The target was the DRBM domain of ribonuclease 3 from Phocaeicola vulgatus.

Target sequence: NFKSKLIEWSQKNRFEVTFELITQSHDQGYNPTFESEVLVEGISGGKGTGYSKKESQQMAARVALGKIKN

Starting nanobody (VHH), numbered sequentially along the chain: EVQLVESGGGLVQPGGSLRLSCAASGFTVSSYIMSWVRQAPGKGLEWIGRISPIGNTLYNPSLESLVTISRDNSKNTLYLQMNSLRAEDTATYYCARSKGGVFSPGSLDGMDVWGQGTTVTVSS

This is the structural model for those sequences.
Amino acid sequence: NFKSKLIEWSQKNRFEVTFELITQSHDQGYNPTFESEVLVEGISGGKGTGYSKKESQQMAARVALGKIKN
Amino acid sequence: EVQLVESGGGLVQPGGSLRLSCAASGFTVSSYIMSWVRQAPGKGLEWIGRISPIGNTLYNPSLESLVTISRDNSKNTLYLQMNSLRAEDTATYYCARSKGGVFSPGSLDGMDVWGQGTTVTVSS
Repeated sequence: NFKSKLIEWSQKNRFEVTFELITQSHDQGYNPTFESEVLVEGISGGKGTGYSKKESQQMAARVALGKIKN
Repeated sequence: EVQLVESGGGLVQPGGSLRLSCAASGFTVSSYIMSWVRQAPGKGLEWIGRISPIGNTLYNPSLESLVTISRDNSKNTLYLQMNSLRAEDTATYYCARSKGGVFSPGSLDGMDVWGQGTTVTVSS
């Protein structure tokens, strides 16, 4: 679970992480798509998309995890 | 063109207070995690603390009671307030910018722009 991993890292290292819904595609009779952005201390950590808000947040968190350095 | 310039150092008596400034040009300080770091004569770099774009601060626990970091976005300037200064606080003080697009938990390796430093001497 990418979101959980990012949140654990942020708590350990005292970074504030928030998620924002950027867009929600809404076509008549079709599954909506969602785009979310994760912010790390107010800095963009990445964006992700999915067929639910939760999935889009997971994908955004995956991008942010790739930017972490020890 | 990207530059950090520290100022406000000098000679101060033990127990005194001092505010250092870090003026930034070529970028917006509130878009980056910014840190203060010091180096005492003959010693390595010691991280003091950081301030983030949303204003959250985090300090080295050994220095937390002595220092406060703040930022004036209208002047694009970072500050370090130091109180109750001791001889061991004699050092060159630097501000530094964290690398964009990379999140480092407090590693000095994660900084891409450094000022030249301002020297504080605490002596009777």

All structures and effects on binding described here came from a computer model's assessment of the interface, and none was measured.

## Step 1: P105L

The replacement P105L, in the binder's CDR3, was predicted to be very harmful. Proline had rested against N13 in a target helix, whereas with leucine the nanobody could not be placed reliably on the target. Leucine is longer and lacks the ring that restrains the backbone, so either fit or loop shape may have suffered. The starting sequence remained the template, the best design so far and the basis for the next replacement.

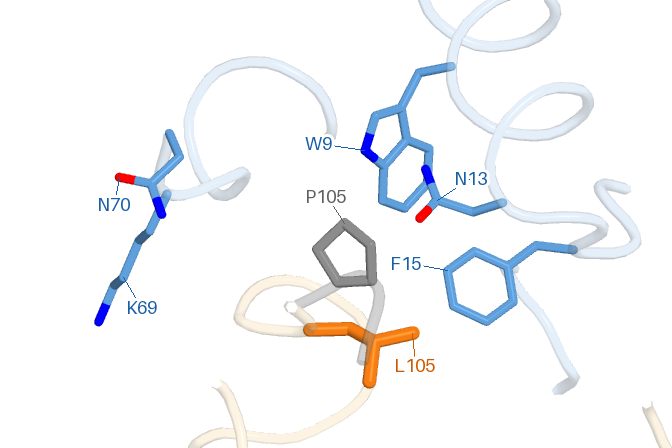
P105L is shown with the old side chain in gray, the new one in orange, and target residues W9, N13, F15, K69 and N70 in blue. The close-ups each come from a single predicted structure, whose polar contacts are dashed; the text goes by what most predictions agree on, which may be fewer bonds.

## Step 2: P105N

With P105N at the same position, the modelled interaction got weaker. Asparagine only grazed target N13 and N70. Contacts also shifted farther away: binder I33 exchanged target I43 for F15, binder V102 reached target V40 and I43, and binder I54 left target E16. The polar amide appeared to be a poor substitute for proline's compact ring.

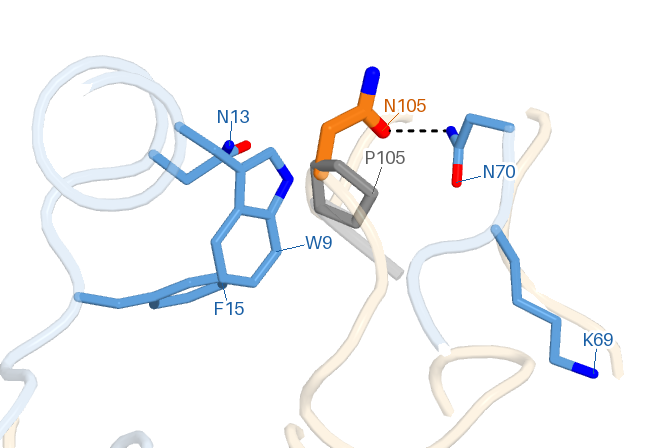
P105N is shown near target residues W9, N13, F15, K69 and N70.

## Step 3: F103Y

Adding a hydroxyl group in CDR3 through F103Y weakened the modelled interaction. Phenylalanine had nestled among target W9, V40, I43, G45 and K67, while its backbone formed hydrogen bonds with the backbones of K67 and K69. Tyrosine lost this arrangement and lay against K69 alone. The largely nonpolar site probably offered little compensation for stripping water from a hydroxyl. New contacts elsewhere, including a salt bridge from binder R50 to target E41, did not make up the loss.

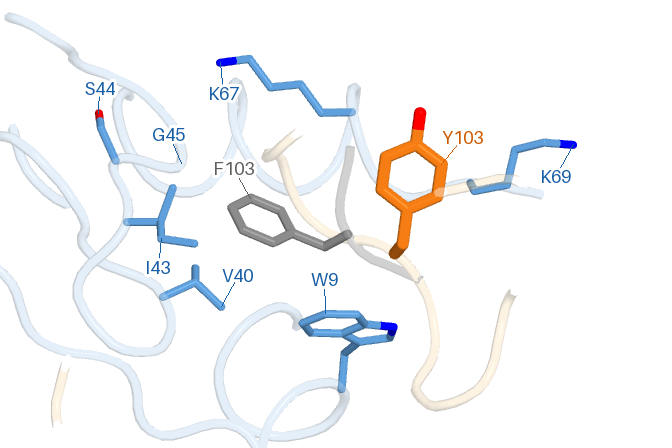
F103Y is shown with target residues including W9, V40, I43, K67 and K69.

## Step 4: S52G

S52G, which removed a small side chain from CDR2, was predicted to be harmful. Serine had touched target E41 and formed a hydrogen bond to it. The glycine variant gave no dependable structure of the complex, so the cause could only be inferred: glycine has no hydroxyl to offer a carboxylate, and it may also have loosened the loop.

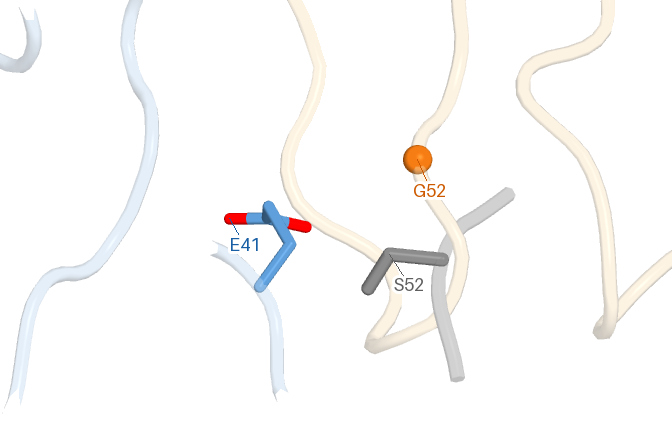
S52G is shown beside target residue E41.

## Step 5: G100E

The modelled interaction got stronger with G100E in CDR3, and this variant became the template. Neither glycine nor glutamate made a persistent contact with the target, so the contacts did not explain the gain. Reduced loop flexibility or a longer-range attraction to the target's lysines might have contributed, but both ideas remained conjecture.

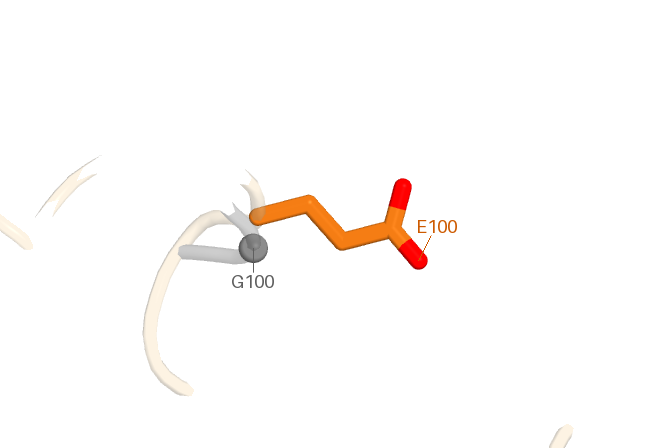
G100E is shown with no target residue close enough to be drawn.

## Step 6: P53K

Placing lysine in CDR2 through P53K made the modelled interaction much weaker. Proline had lain against I43 on a target strand, pairing one nonpolar surface with another. No reliable binding geometry emerged for the variant. Although target E41 was nearby, a flexible, charged chain apparently could not stand in for the ring.

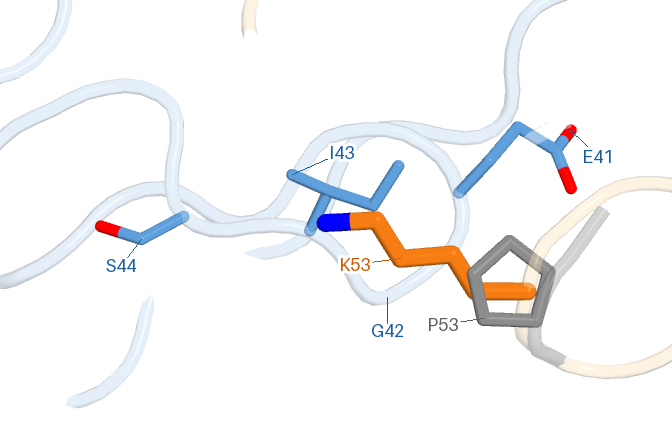
P53K, laid onto the earlier design's pose, is shown with target residues E41, G42, I43 and S44.

## Step 7: G110Y

G110Y, in CDR3, was predicted to be helpful. Glycine had made no lasting contact, but tyrosine reached target K69. Binder S104 also settled against K69 and formed a hydrogen bond to its backbone, while binder P105 gained contact with target W9. An aromatic ring suits the long hydrocarbon portion of lysine, and the accompanying changes suggested that the loop had become better seated. The template now carried both G100E and G110Y.

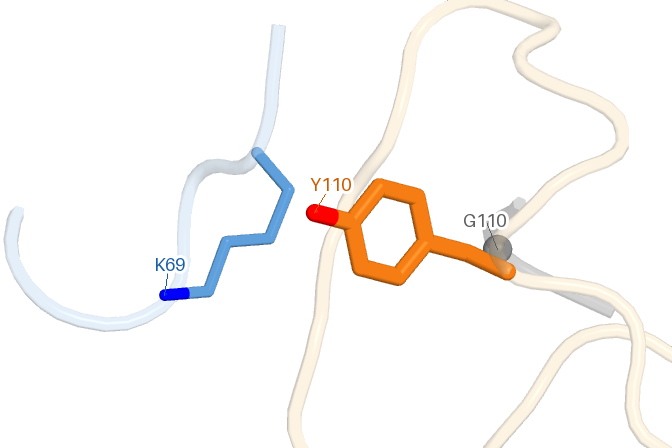
G110Y is shown beside target residue K69.

## Step 8: S52N

The modelled interaction became much weaker when S52N put an amide in CDR2. Asparagine still touched target E41, but its hydrogen bond went to target E16 instead. Binder N56 also lost its hydrogen bond to E41. Binder R50 formed a salt bridge with that glutamate while giving up its contacts with target F15 and the N13 backbone. Even a modestly larger polar side chain thus seemed to disturb the surrounding network.

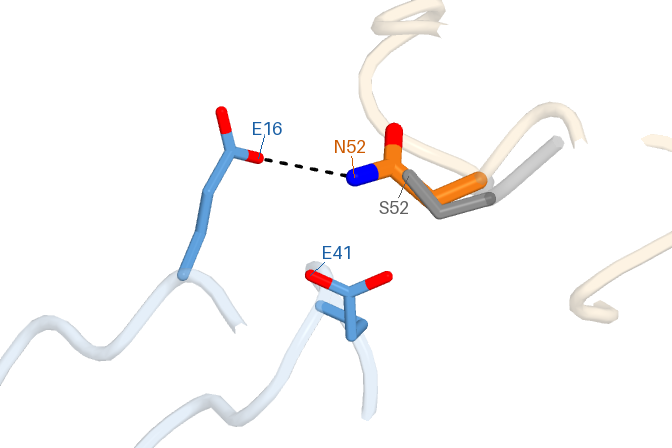
S52N is shown with target residues E16 and E41.

## Step 9: I54S

I54S, which made a CDR2 side chain small and polar, was predicted to be strongly harmful. Isoleucine had leaned on target E16 and E41. Serine kept the E16 contact and formed hydrogen bonds to E41 through both its side chain and its backbone. However, binder N56 lost its own bond to E41, and binder I33 and P53 both left target I43. The new hydrogen bonds were probably worth less than the nonpolar packing and existing bond that disappeared.

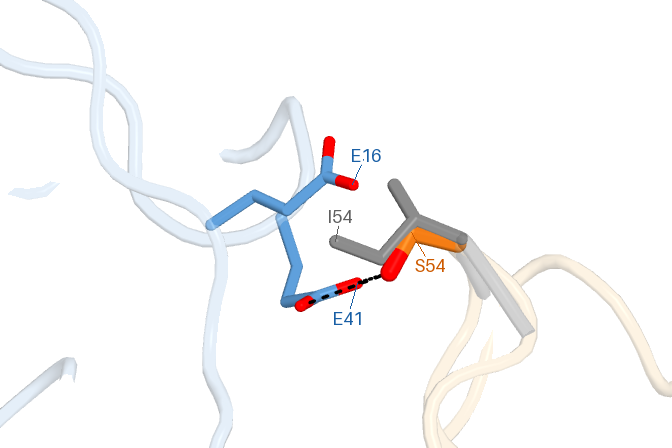
I54S is shown with target residues E16 and E41, with the old binder laid onto the new pose.

## Step 10: S52Y

An aromatic ring in CDR2, introduced by S52Y, greatly weakened the modelled interaction. The complex could not be predicted with confidence. Tyrosine retains a hydroxyl but holds it much farther from the backbone, so it was unlikely to reproduce serine's hydrogen bond to target E41, and its ring may have crowded the site.

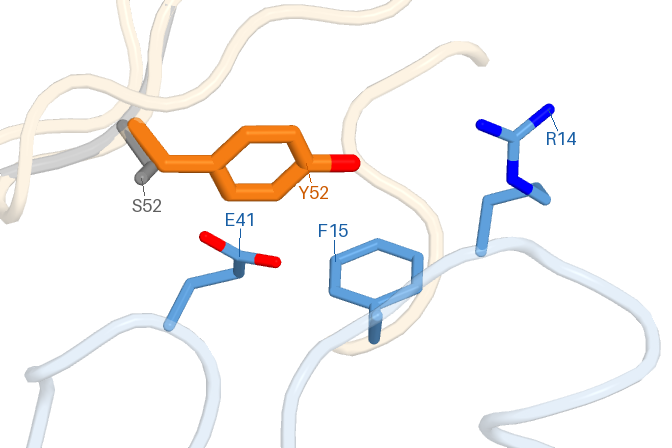
S52Y, laid onto the earlier design's pose, is shown with target residues R14, F15 and E41.

## Step 11: P53R

P53R in CDR2 was predicted to be very harmful. It removed the proline that had met target I43 and, like lysine, left the binder's placement uncertain. Together these variants argued against long, positive side chains here, although they did not separate the cost of size or charge from that of losing proline's rigidity.

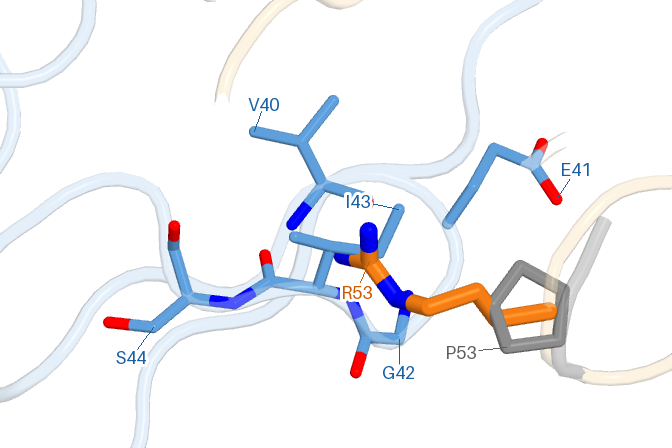
P53R, laid onto the earlier design's pose, is shown with target residues V40, E41, G42, I43 and S44.

## Step 12: L58R

The CDR2 replacement L58R was predicted to be harmless, with no clear gain. Like leucine, arginine lay against target R14, and it added a hydrogen bond to that residue's backbone. Binder P105 also picked up target F15. The replacement brought positive charges close together, however, and their repulsion may have offset the added contacts. The template kept leucine.

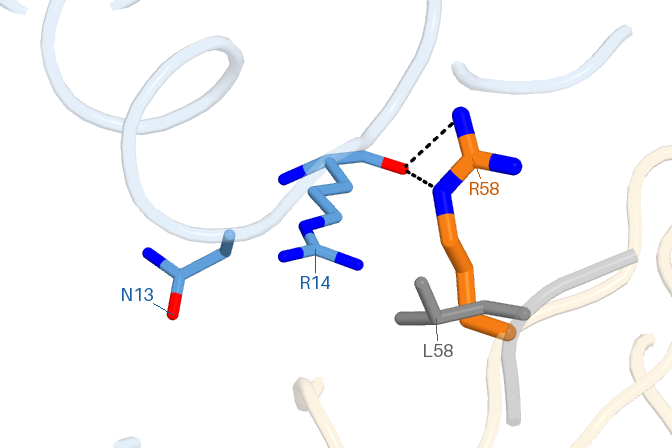
L58R is shown beside target residues N13 and R14.

## Step 13: P105G

Removing the CDR3 proline ring through P105G left the modelled interaction much weaker. In this template, proline had touched both W9 and N13 of the target, whereas glycine made only glancing contacts. The adjacent binder S104 lost its packing and hydrogen bond with target K69, and binder I54 lost target E16. Since larger, polar and smaller replacements had all fared poorly, proline probably supplied both a fitting surface and a useful backbone restraint.

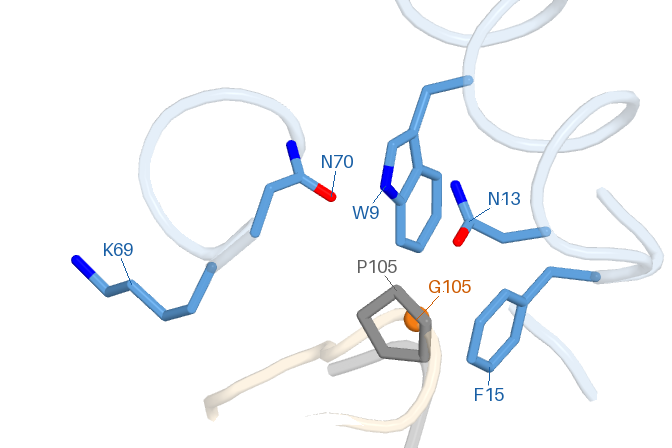
P105G is shown with target residues W9, N13, F15, K69 and N70.

## Step 14: F103L

F103L kept this CDR3 position nonpolar and was predicted to be harmful. Leucine preserved the backbone hydrogen bonds to target K67 and K69 and still touched W9, V40 and K67, but it exchanged target I43 and G45 for A64 and I68. Binder S104 also stopped packing against target K69. Hydrophobicity alone therefore seemed insufficient. Taken with the tyrosine result, this pointed to a preference for a flat ring without a polar tip.

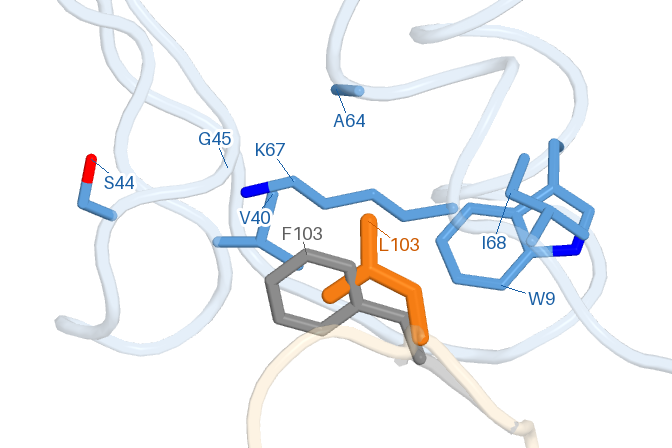
F103L is shown with target residues including W9, V40, G45, A64, K67 and I68.

## Step 15: R50I

With R50I in CDR2, the modelled interaction got far weaker. Arginine had rested on target F15 while donating hydrogen bonds to the backbone of target N13 and R14. The isoleucine variant yielded no trustworthy arrangement of the two proteins. Its short, branched side chain lacked both arginine's reach and its donor groups, and either loss could have mattered.

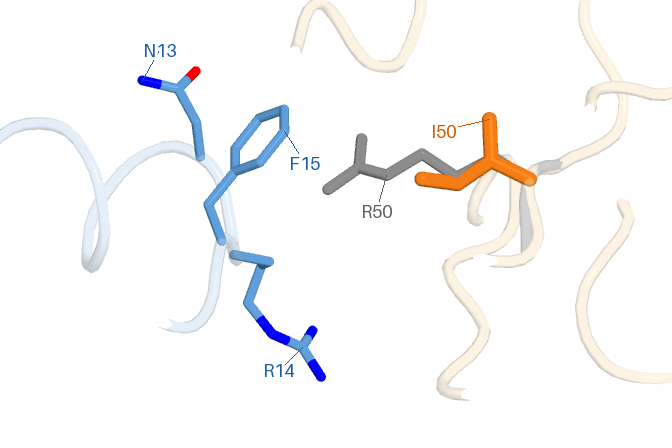
R50I, laid onto the earlier design's pose, is shown with target residues N13, R14 and F15.

## Step 16: S52L

S52L in CDR2 was predicted to be highly harmful. Leucine had no way to replace serine's side-chain hydrogen bond to target E41, and the variant's position on the target was unresolved. The replacements at this site suggested a need for both small size and a well-placed hydroxyl: glycine lacked the hydroxyl, asparagine and tyrosine put their polar groups elsewhere, and leucine added only nonpolar bulk.

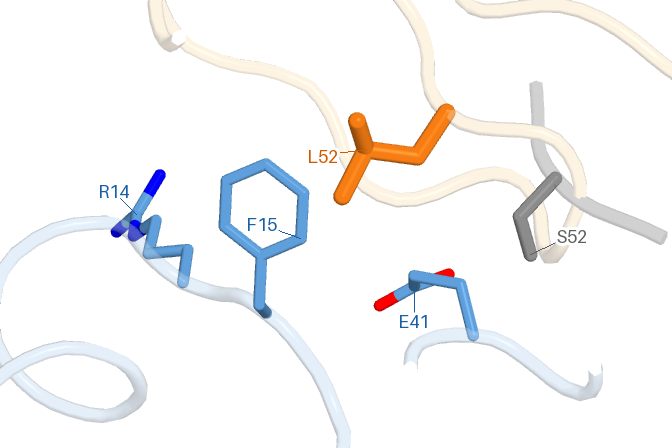
S52L is shown with target residues R14, F15 and E41.

## Step 17: R50M

The unbranched side chain introduced into CDR2 by R50M made the modelled interaction much weaker. Methionine preserved the contact with target F15 but not the hydrogen bonds to the N13 and R14 backbone. Bonds from binder N56 to target E16 and from binder S104 to target K69 also disappeared, although binder L58 gained contact with F15. Together with R50I, this suggested that arginine's polar end mattered beyond the packing of its side chain.

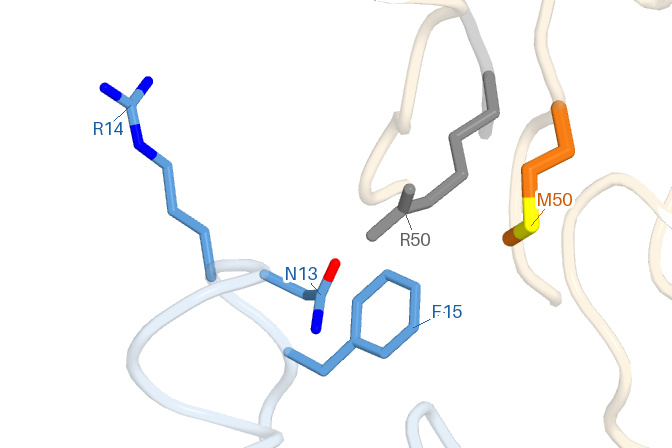
R50M is shown beside target residues N13, R14 and F15.

## Step 18: L58F

L58F in CDR2 left the modelled interaction essentially unchanged. Phenylalanine lay against target R14 just as leucine had, and its ring found no additional partner. Leucine, arginine and phenylalanine all offered a sizeable surface to R14, which may have been all this position required. The replacement was not carried forward.

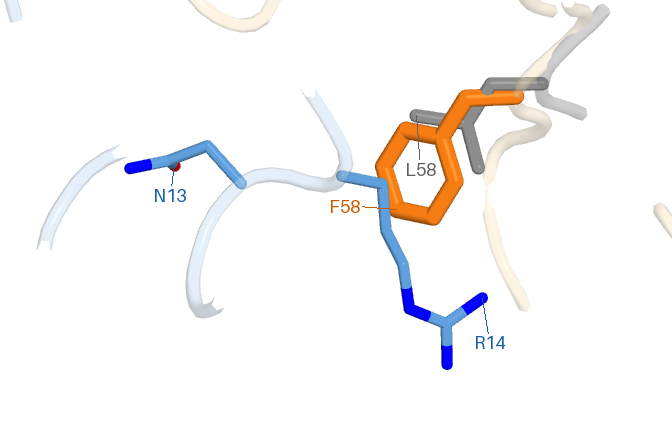
L58F is shown beside target residues N13 and R14.

## The resulting design

The best design combined G100E and G110Y. Its modelled interaction was much stronger than that of the starting nanobody, and its interface was predicted with confidence.

Final sequence: EVQLVESGGGLVQPGGSLRLSCAASGFTVSSYIMSWVRQAPGKGLEWIGRISPIGNTLYNPSLESLVTISRDNSKNTLYLQMNSLRAEDTATYYCARSKEGVFSPGSLDYMDVWGQGTTVTVSS

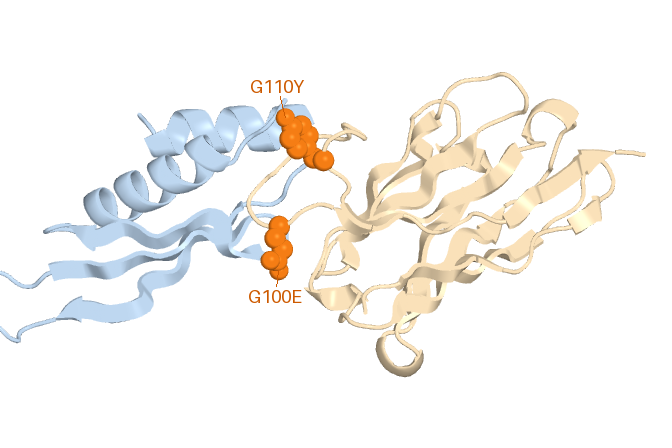
The whole final complex is shown with the target in pale blue, the binder in pale orange, and the side chains from G100E and G110Y as orange spheres.

## What the predictions favored

In the binder's CDR3, the predictions favored phenylalanine at 103, with its ring in the nonpolar site around target W9, V40 and I43 and its backbone paired with target K67 and K69. They also favored proline at 105, against target W9 and N13. Both gains came from replacing glycines in this loop that had no steady target contact. Tyrosine at 110 added packing against target K69, accompanied by new contacts from binder S104, while glutamate at 100 helped for reasons the contacts did not reveal.

In CDR2, the preferred residues were arginine at 50 to bond with the target backbone, a small serine at 52 for target E41, proline at 53 against target I43, and the nonpolar isoleucine over serine at 54. Binder N56, bonded to target E16 and E41, and binder I33 in CDR1, against target I43, were never replaced, so their requirements remained untested. Position 58 tolerated leucine, arginine or phenylalanine.

The changes to avoid, according to these predictions, were enlarging or removing the side chain at 52, putting long basic residues at 53, making 50 nonpolar, giving up proline at 105, and trading the phenylalanine at 103 even for tyrosine or leucine. New hydrogen bonds or salt bridges to target E41 brought no net predicted benefit when established contacts were lost along the way.